The target was a tail assembly chaperone from the Terrabacteria group, possibly a single domain of it.

Target sequence: MNKLTFDTGLKTYTINEACEVRFNPTDSTFVRRLYEAFDALEKKQDTYREEVEKLSEPEKILAFADARDAEMRGVIDGLLGDSVCSSLFGNMNVYALADGLPAWCNLMLAIFAEVDASMSKEQKLTNPRIKKYMEKYKR

Starting nanobody (VHH), numbered sequentially along the chain: QVQLQESGGGLVQPGGSLRLSCAASGDVSSINVMGWYRQSPGKQRELVATITKSGNTHHVYSVKGRFTISRENAKNAWYLQMNSLKPEDTGVYYCHAFFVSGPDSWGQGTQVTVSS

This is the structural model for those sequences.
């Protein structure tokens, strides 16, 4: 059997020394998928905040949080690979806050930062969408 | 957009079992997370279990160990196996599809009644 190989530019990233994800940070298909998912998820957050504010019973609030966690984990694992959320967050709800932002948001911003850095290095240009999102959530 | 249809509900004695089915049609490949919810009379709809596209499952505490969510990809079908049923499990059970973009999809519901 004859074999051919070539470099796809896929890079392996270790996140928080807890898991590995693979993507080419200059792949516009991957980058577009990230942007579109994050934008769609951000639009849902205002609705979720309004819905949870109407709940007063602790059990209902916790069930609401469980549902949102399951949905977000499904999105992240679909984008980055199976079991990414279990490796990074364990049993922690991905909406738990870290430095004023949900943990899932911090993950996405770290990936955006890597994409921006890689695009600048390869093309000497910063992607305006990534920069805009990074500035919006800056502390 | 998908269409969801539940089946398998009914009347059962405490300690009994039921298997609920959810058949999906339409853009099934776009479903990010499938779930089962239930609604008791006069109460809000509440989460029971979820399963992701990769097969990871979550069950709420009140059903853990008694209910099991699963899927059959070849049939575009999802299931909720309900064992050791209690009267407090009585309610309308809904199949639910979550999408990254756009509104959720819900089935019409199937009644489960657990009583002596």

All structures and outcomes described here were computed, and none was measured in an experiment.

The N32R/T50Y variant was predicted to engage the target far less strongly than the parent sequence did. In the parent, Asn32 in CDR1 had hydrogen-bonded to the backbone of target Val75, and Thr50 in CDR2 had rested against target Ala70. Both replacements were bulkier and may have crowded the helix, but the variant could not be placed reliably, so the cause stayed uncertain.

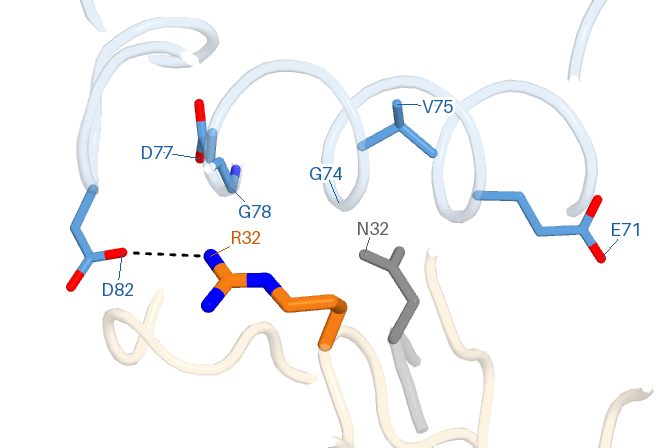
N32R near target Glu71, Gly74 and Val75, with the old side chain in gray, the new one in orange and target residues in blue. In every panel, a dashed line is a polar contact in that particular model; only those that persist from model to model count as bonds in the text.

T50I with H58K is worth a look, because the pair was predicted to impair binding. In CDR2, Ile50 kept the contact with target Ala70, and Lys58 formed a salt bridge with target Asp69, where histidine had only grazed target Asp66. However, binder Thr52 lost its contact with target Gly74. The new charge pair evidently did not offset the costs, and the parent sequence was kept.

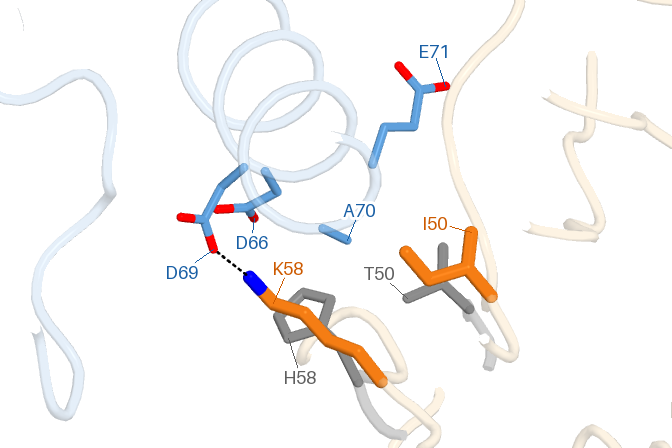
T50I and H58K with target Asp66, Asp69, Ala70 and Glu71.

For N32F, T50F and F99L together, the prediction was much weaker affinity. With no dependable pose, the fate of the parent's contacts was unknown, including the backbone hydrogen bond from CDR3 Phe99 to target Lys44. As in the first variant, large side chains at binder positions 32 and 50 may have been hard to accommodate.

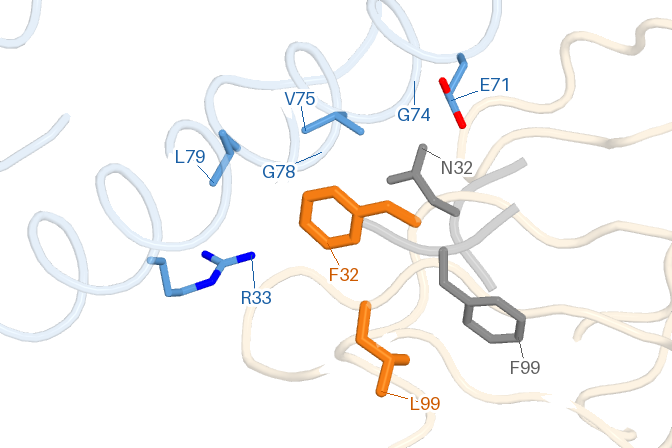
N32F and F99L with target Arg33, Glu71, Gly74 and Val75.

F99S and G102S were computed to be unfavorable for binding. Both CDR3 positions had hydrogen-bonded through their backbones to target Lys44. Ser99 now only brushed that lysine, Ser102 made no lasting contact, and framework Leu47 lost touch with target Asp66. Since the lost bonds involved the main chain, the mutations probably changed the shape of the loop.

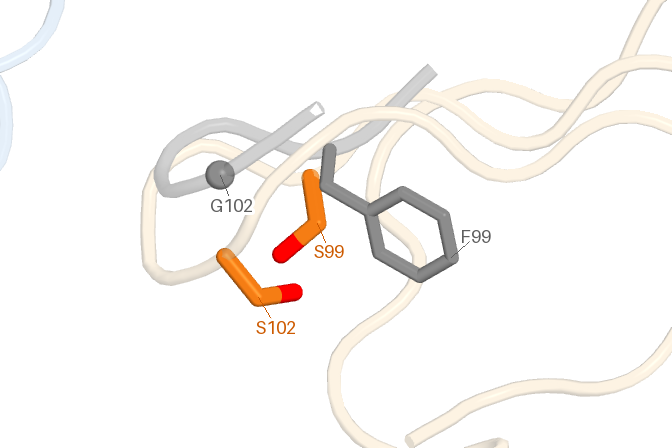
F99S and G102S, with no target residue close enough to be drawn.

Adding T52L and S54D to the binder was expected to make binding tighter. In CDR2, Leu52 traded threonine's contact with target Gly74 for light touches on target Ala70, Arg73, Gly74 and Asp77. Ser54 had simply leaned on target Asp82, whereas Asp54 also hydrogen-bonded to the backbone and side chain of target Ser83. Those bonds plausibly outweighed the nearby like charge of target Asp77. Binder Glu46 also gained a salt bridge with target Lys60, although binder Gly102 lost its bond to target Lys44. This variant became the parent sequence.

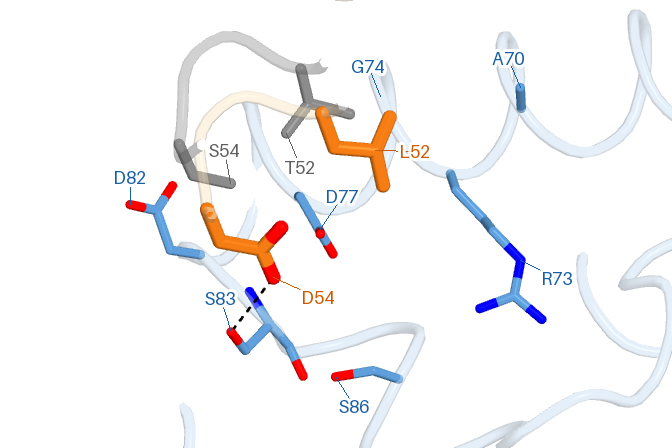
S54D and T52L with target Arg73, Gly74, Asp77, Asp82 and Ser83.

The N56Y/F99Y variant was predicted to engage the target more strongly than the parent sequence did. Asn56 in CDR2 had scarcely reached target Ser83 and Ser86, but Tyr56 lay against target Arg73 and Ser86 and hydrogen-bonded to target Asn91, a job suited to a broad ring with a polar tip. Binder Tyr99 lost the backbone bond to target Lys44 and had no stable contact. The contacts pointed to Tyr56, though it was not tested alone, and both mutations were carried forward.

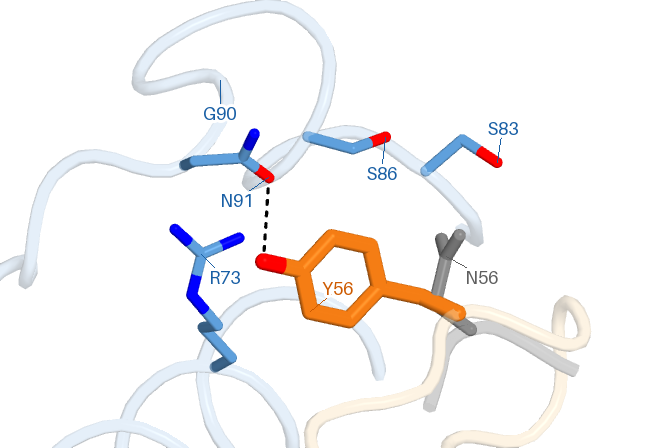
N56Y with target Arg73, Ser83, Ser86 and Asn91.

The L52T/H58Y pair merits attention because it was predicted to impair binding severely. In the parent sequence, binder Leu52 had settled against target Arg73, and binder His58 had hydrogen-bonded to target Asp66. The variant yielded no trustworthy pose. Threonine had been tolerated at position 52 earlier, so the larger ring at 58, or the combination, may have been responsible.

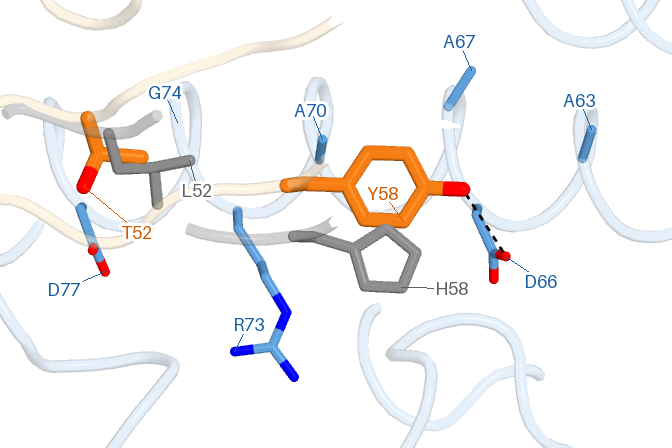
H58Y and L52T with target Asp66, Ala70, Arg73 and Gly74.

For D54Y with F98K, predicted affinity weakened sharply. The mutations removed the binder aspartate that bonded to target Ser83 and put a charge in CDR3 where Phe98 had covered target Glu71 and Val75. Either loss could have mattered, but the pose was too uncertain to tell.

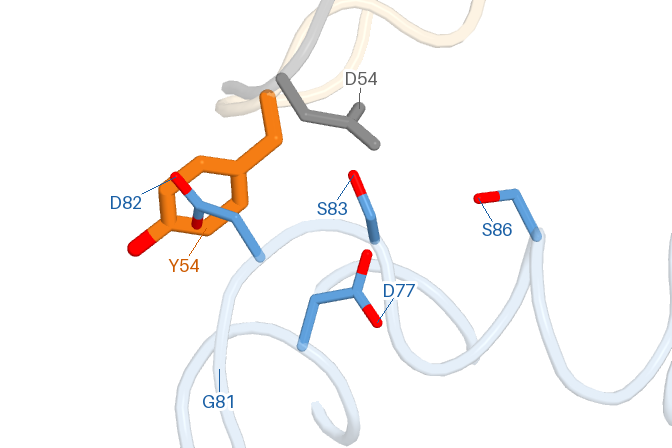
D54Y near target Asp77, Asp82, Ser83 and Ser86, with the variant laid onto the earlier design's pose.

H58R, Y99I and S101Y were computed to be favorable for binding. Binder Arg58 stayed against target Asp66, formed a salt bridge with target Asp69 and hydrogen-bonded to the backbone of target Asn91, despite the like charge of target Arg73 nearby. Arginine's long, branched tip seemed suited to reaching both partners.

In CDR3, Ile99 restored the backbone bond to target Lys44. Where Ser101 had made no lasting contact, Tyr101 covered target Glu36, Ala37 and Ala40 and bonded to the Ala37 backbone; small alanines presumably left room for the ring. Binder Phe98 also gained contact with target Leu41 and Lys44 while leaving Val75. The gain could not be assigned to one mutation, and all three entered the parent sequence.

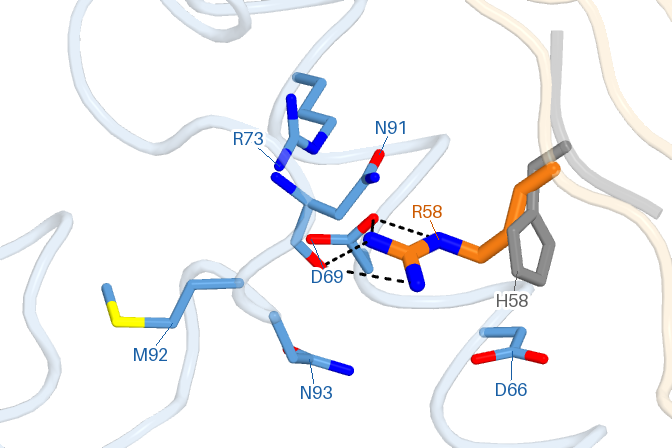
H58R with target Asp66, Asp69, Arg73 and Asn91.

Adding V33L, F98V and G102E was expected to make binding much weaker. Leu33 in CDR1 touched target Ala70, as valine had. Binder Phe98 had spanned target Leu41, Lys44 and Glu71, whereas Val98 only skimmed target Glu71 and Val75. Binder positions 99 and 102 both lost their backbone bonds to target Lys44, and Glu102 found no steady partner. The smaller side chain at 98 and the loss of glycine may both have unsettled CDR3, and the parent sequence was kept.

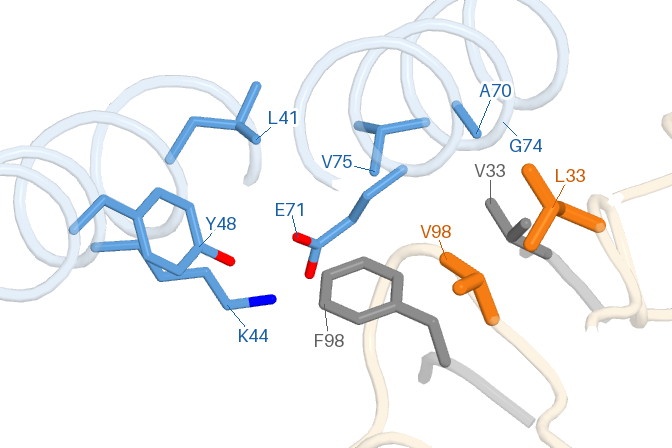
F98V and V33L with target Leu41, Lys44, Ala70, Glu71 and Val75.

The N32P/K53R/R58E variant was predicted to engage the target far less strongly than the parent sequence did. No reliable pose emerged, but R58E reversed the binder's charge beside target Asp66 and Asp69, making repulsion a reasonable suspect. Proline could also have distorted CDR1, where Asn32 had met target Gly74. Binder Lys53 had been only marginally in contact with target Asp82.

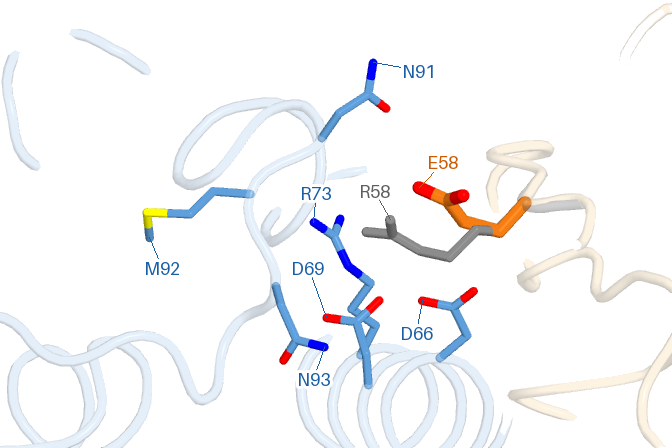
R58E near target Asp66, Asp69, Arg73 and Asn91, with the variant laid onto the earlier design's pose.

L52S with D54S is instructive, because the pair was predicted to impair binding greatly. Binder Ser52 lacked leucine's contact with target Arg73, and binder Tyr56 lost that contact too. Binder Ser54 still touched target Asp82 but gave up the hydrogen bonds to target Ser83 and Ser86. Relieving the like charge near target Asp77 apparently did not make up for these losses.

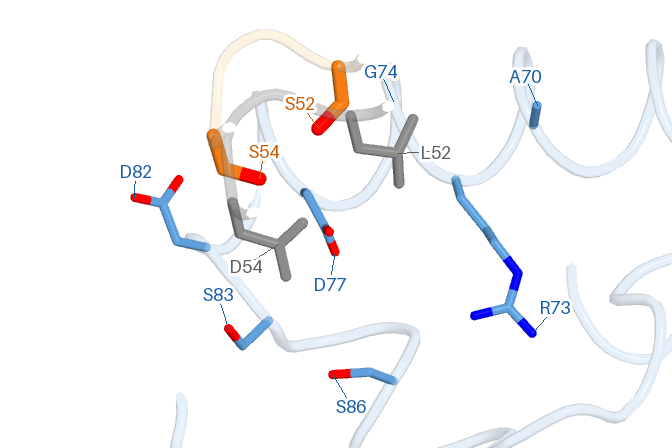
D54S and L52S with target Arg73, Asp77, Asp82, Ser83 and Ser86.

For L52N, D54E and Y56H together, the prediction was much weaker affinity. The binder shifted on the target: its Asn52 bonded to the backbone of target Gly74, its Glu54 met target Gly78 and its His56 met target Asp82. These replaced the CDR2 contacts with target Arg73, Ser83, Ser86 and Asn91. Glutamate kept the charge at 54 but not the bonds, hinting that length mattered, although the shift blurred individual effects.

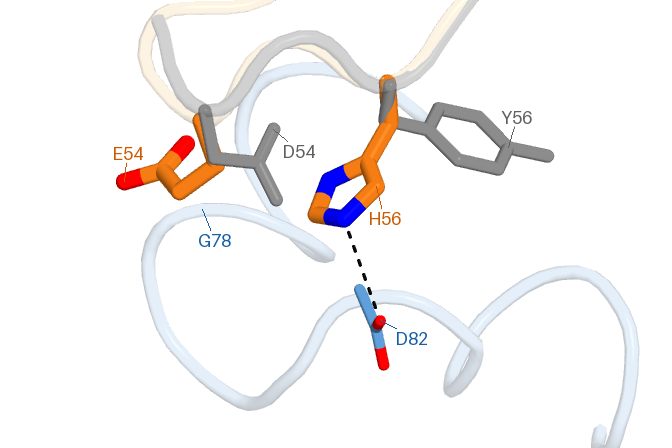
D54E and Y56H with target Gly78 and Asp82, with the old binder laid onto the new pose.

N32K and I99A were computed to be unfavorable for binding. Binder Lys32 had only slight contact with target Gly74, against which asparagine had rested. Binder Ala99 kept the backbone bond to target Lys44, but its neighbors Phe98 and Val100 lost contact with target Leu41, and Val100 also left target Ala40. Isoleucine may therefore have helped position the residues around it.

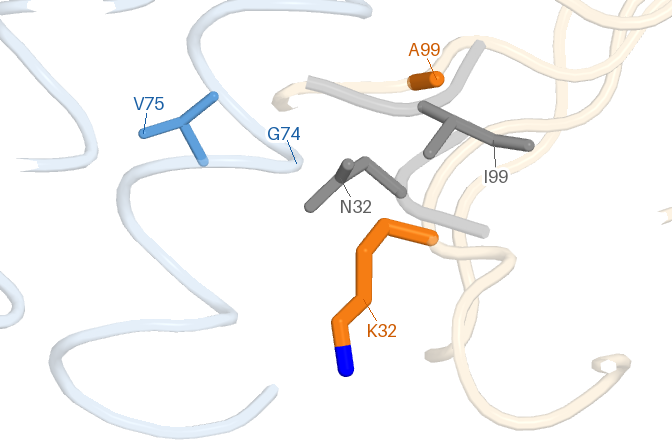
N32K and I99A with target Gly74 and Val75.

Adding R58L and F98S was expected to make binding weaker. Binder Leu58 still touched target Asp66 but could not reproduce arginine's bonds to target Asp69 and Asn91. Binder Ser98 only brushed target Glu71, and binder Val100 lost target Ala40, Leu41 and Val75. New hydrogen bonds from binder Asn32 to the backbone of target Glu71 and Val75 evidently did not compensate, and the parent sequence stood.

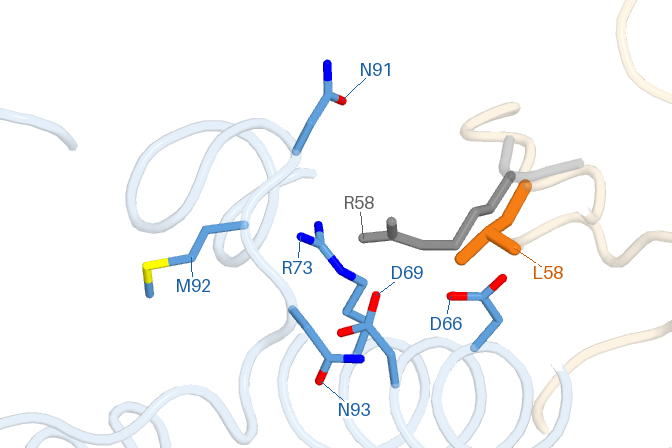
R58L with target Asp66, Asp69, Arg73 and Asn91.

The best design overall was the H58R/Y99I/S101Y variant, which also carried T52L, S54D and N56Y. It was predicted to bind far better than the starting nanobody, with a confidently modelled interface.

Final sequence: QVQLQESGGGLVQPGGSLRLSCAASGDVSSINVMGWYRQSPGKQRELVATILKDGYTRHVYSVKGRFTISRENAKNAWYLQMNSLKPEDTGVYYCHAFIVYGPDSWGQGTQVTVSS

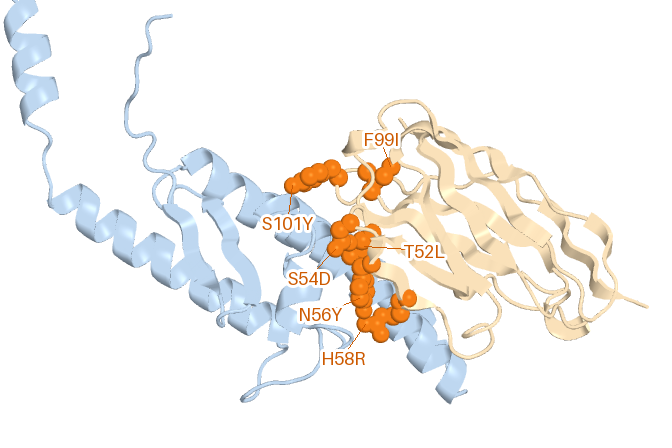
The whole final complex, with the target in pale blue, the binder in pale orange and side chains that differ from the start as orange spheres.

Mutations always came in groups, so the preferences at single positions remained inferences. In CDR2, the predictions favored leucine at 52 and tyrosine at 56 against target Arg73, with the tyrosine also bonding to target Asn91. They favored a short hydrogen-bond acceptor, aspartate, at 54 for target Ser83 and Ser86, and arginine at 58 to reach both target Asp69 and the Asn91 backbone.

In CDR3, the predictions favored a large hydrophobic ring at 98 across target Leu41, Lys44 and Glu71, valine at 100 against target Ala40, Leu41 and Val75, and tyrosine at 101 over target Ala37 and Ala40. Ile99 and Gly102 held target Lys44 through their backbones, supported by a salt bridge from binder Asp104. In the framework, Glu46 paired with target Lys60, and Leu47 rested on target Asp66 and Ala67.

The predictions favored keeping the compact Asn32 and Thr50 of the binder, which faced target Gly74 and Ala70, and avoiding bulk at either position. They also argued against small or polar residues at binder position 52, an acid at 58, and replacing binder Asp54, Phe98 or Gly102.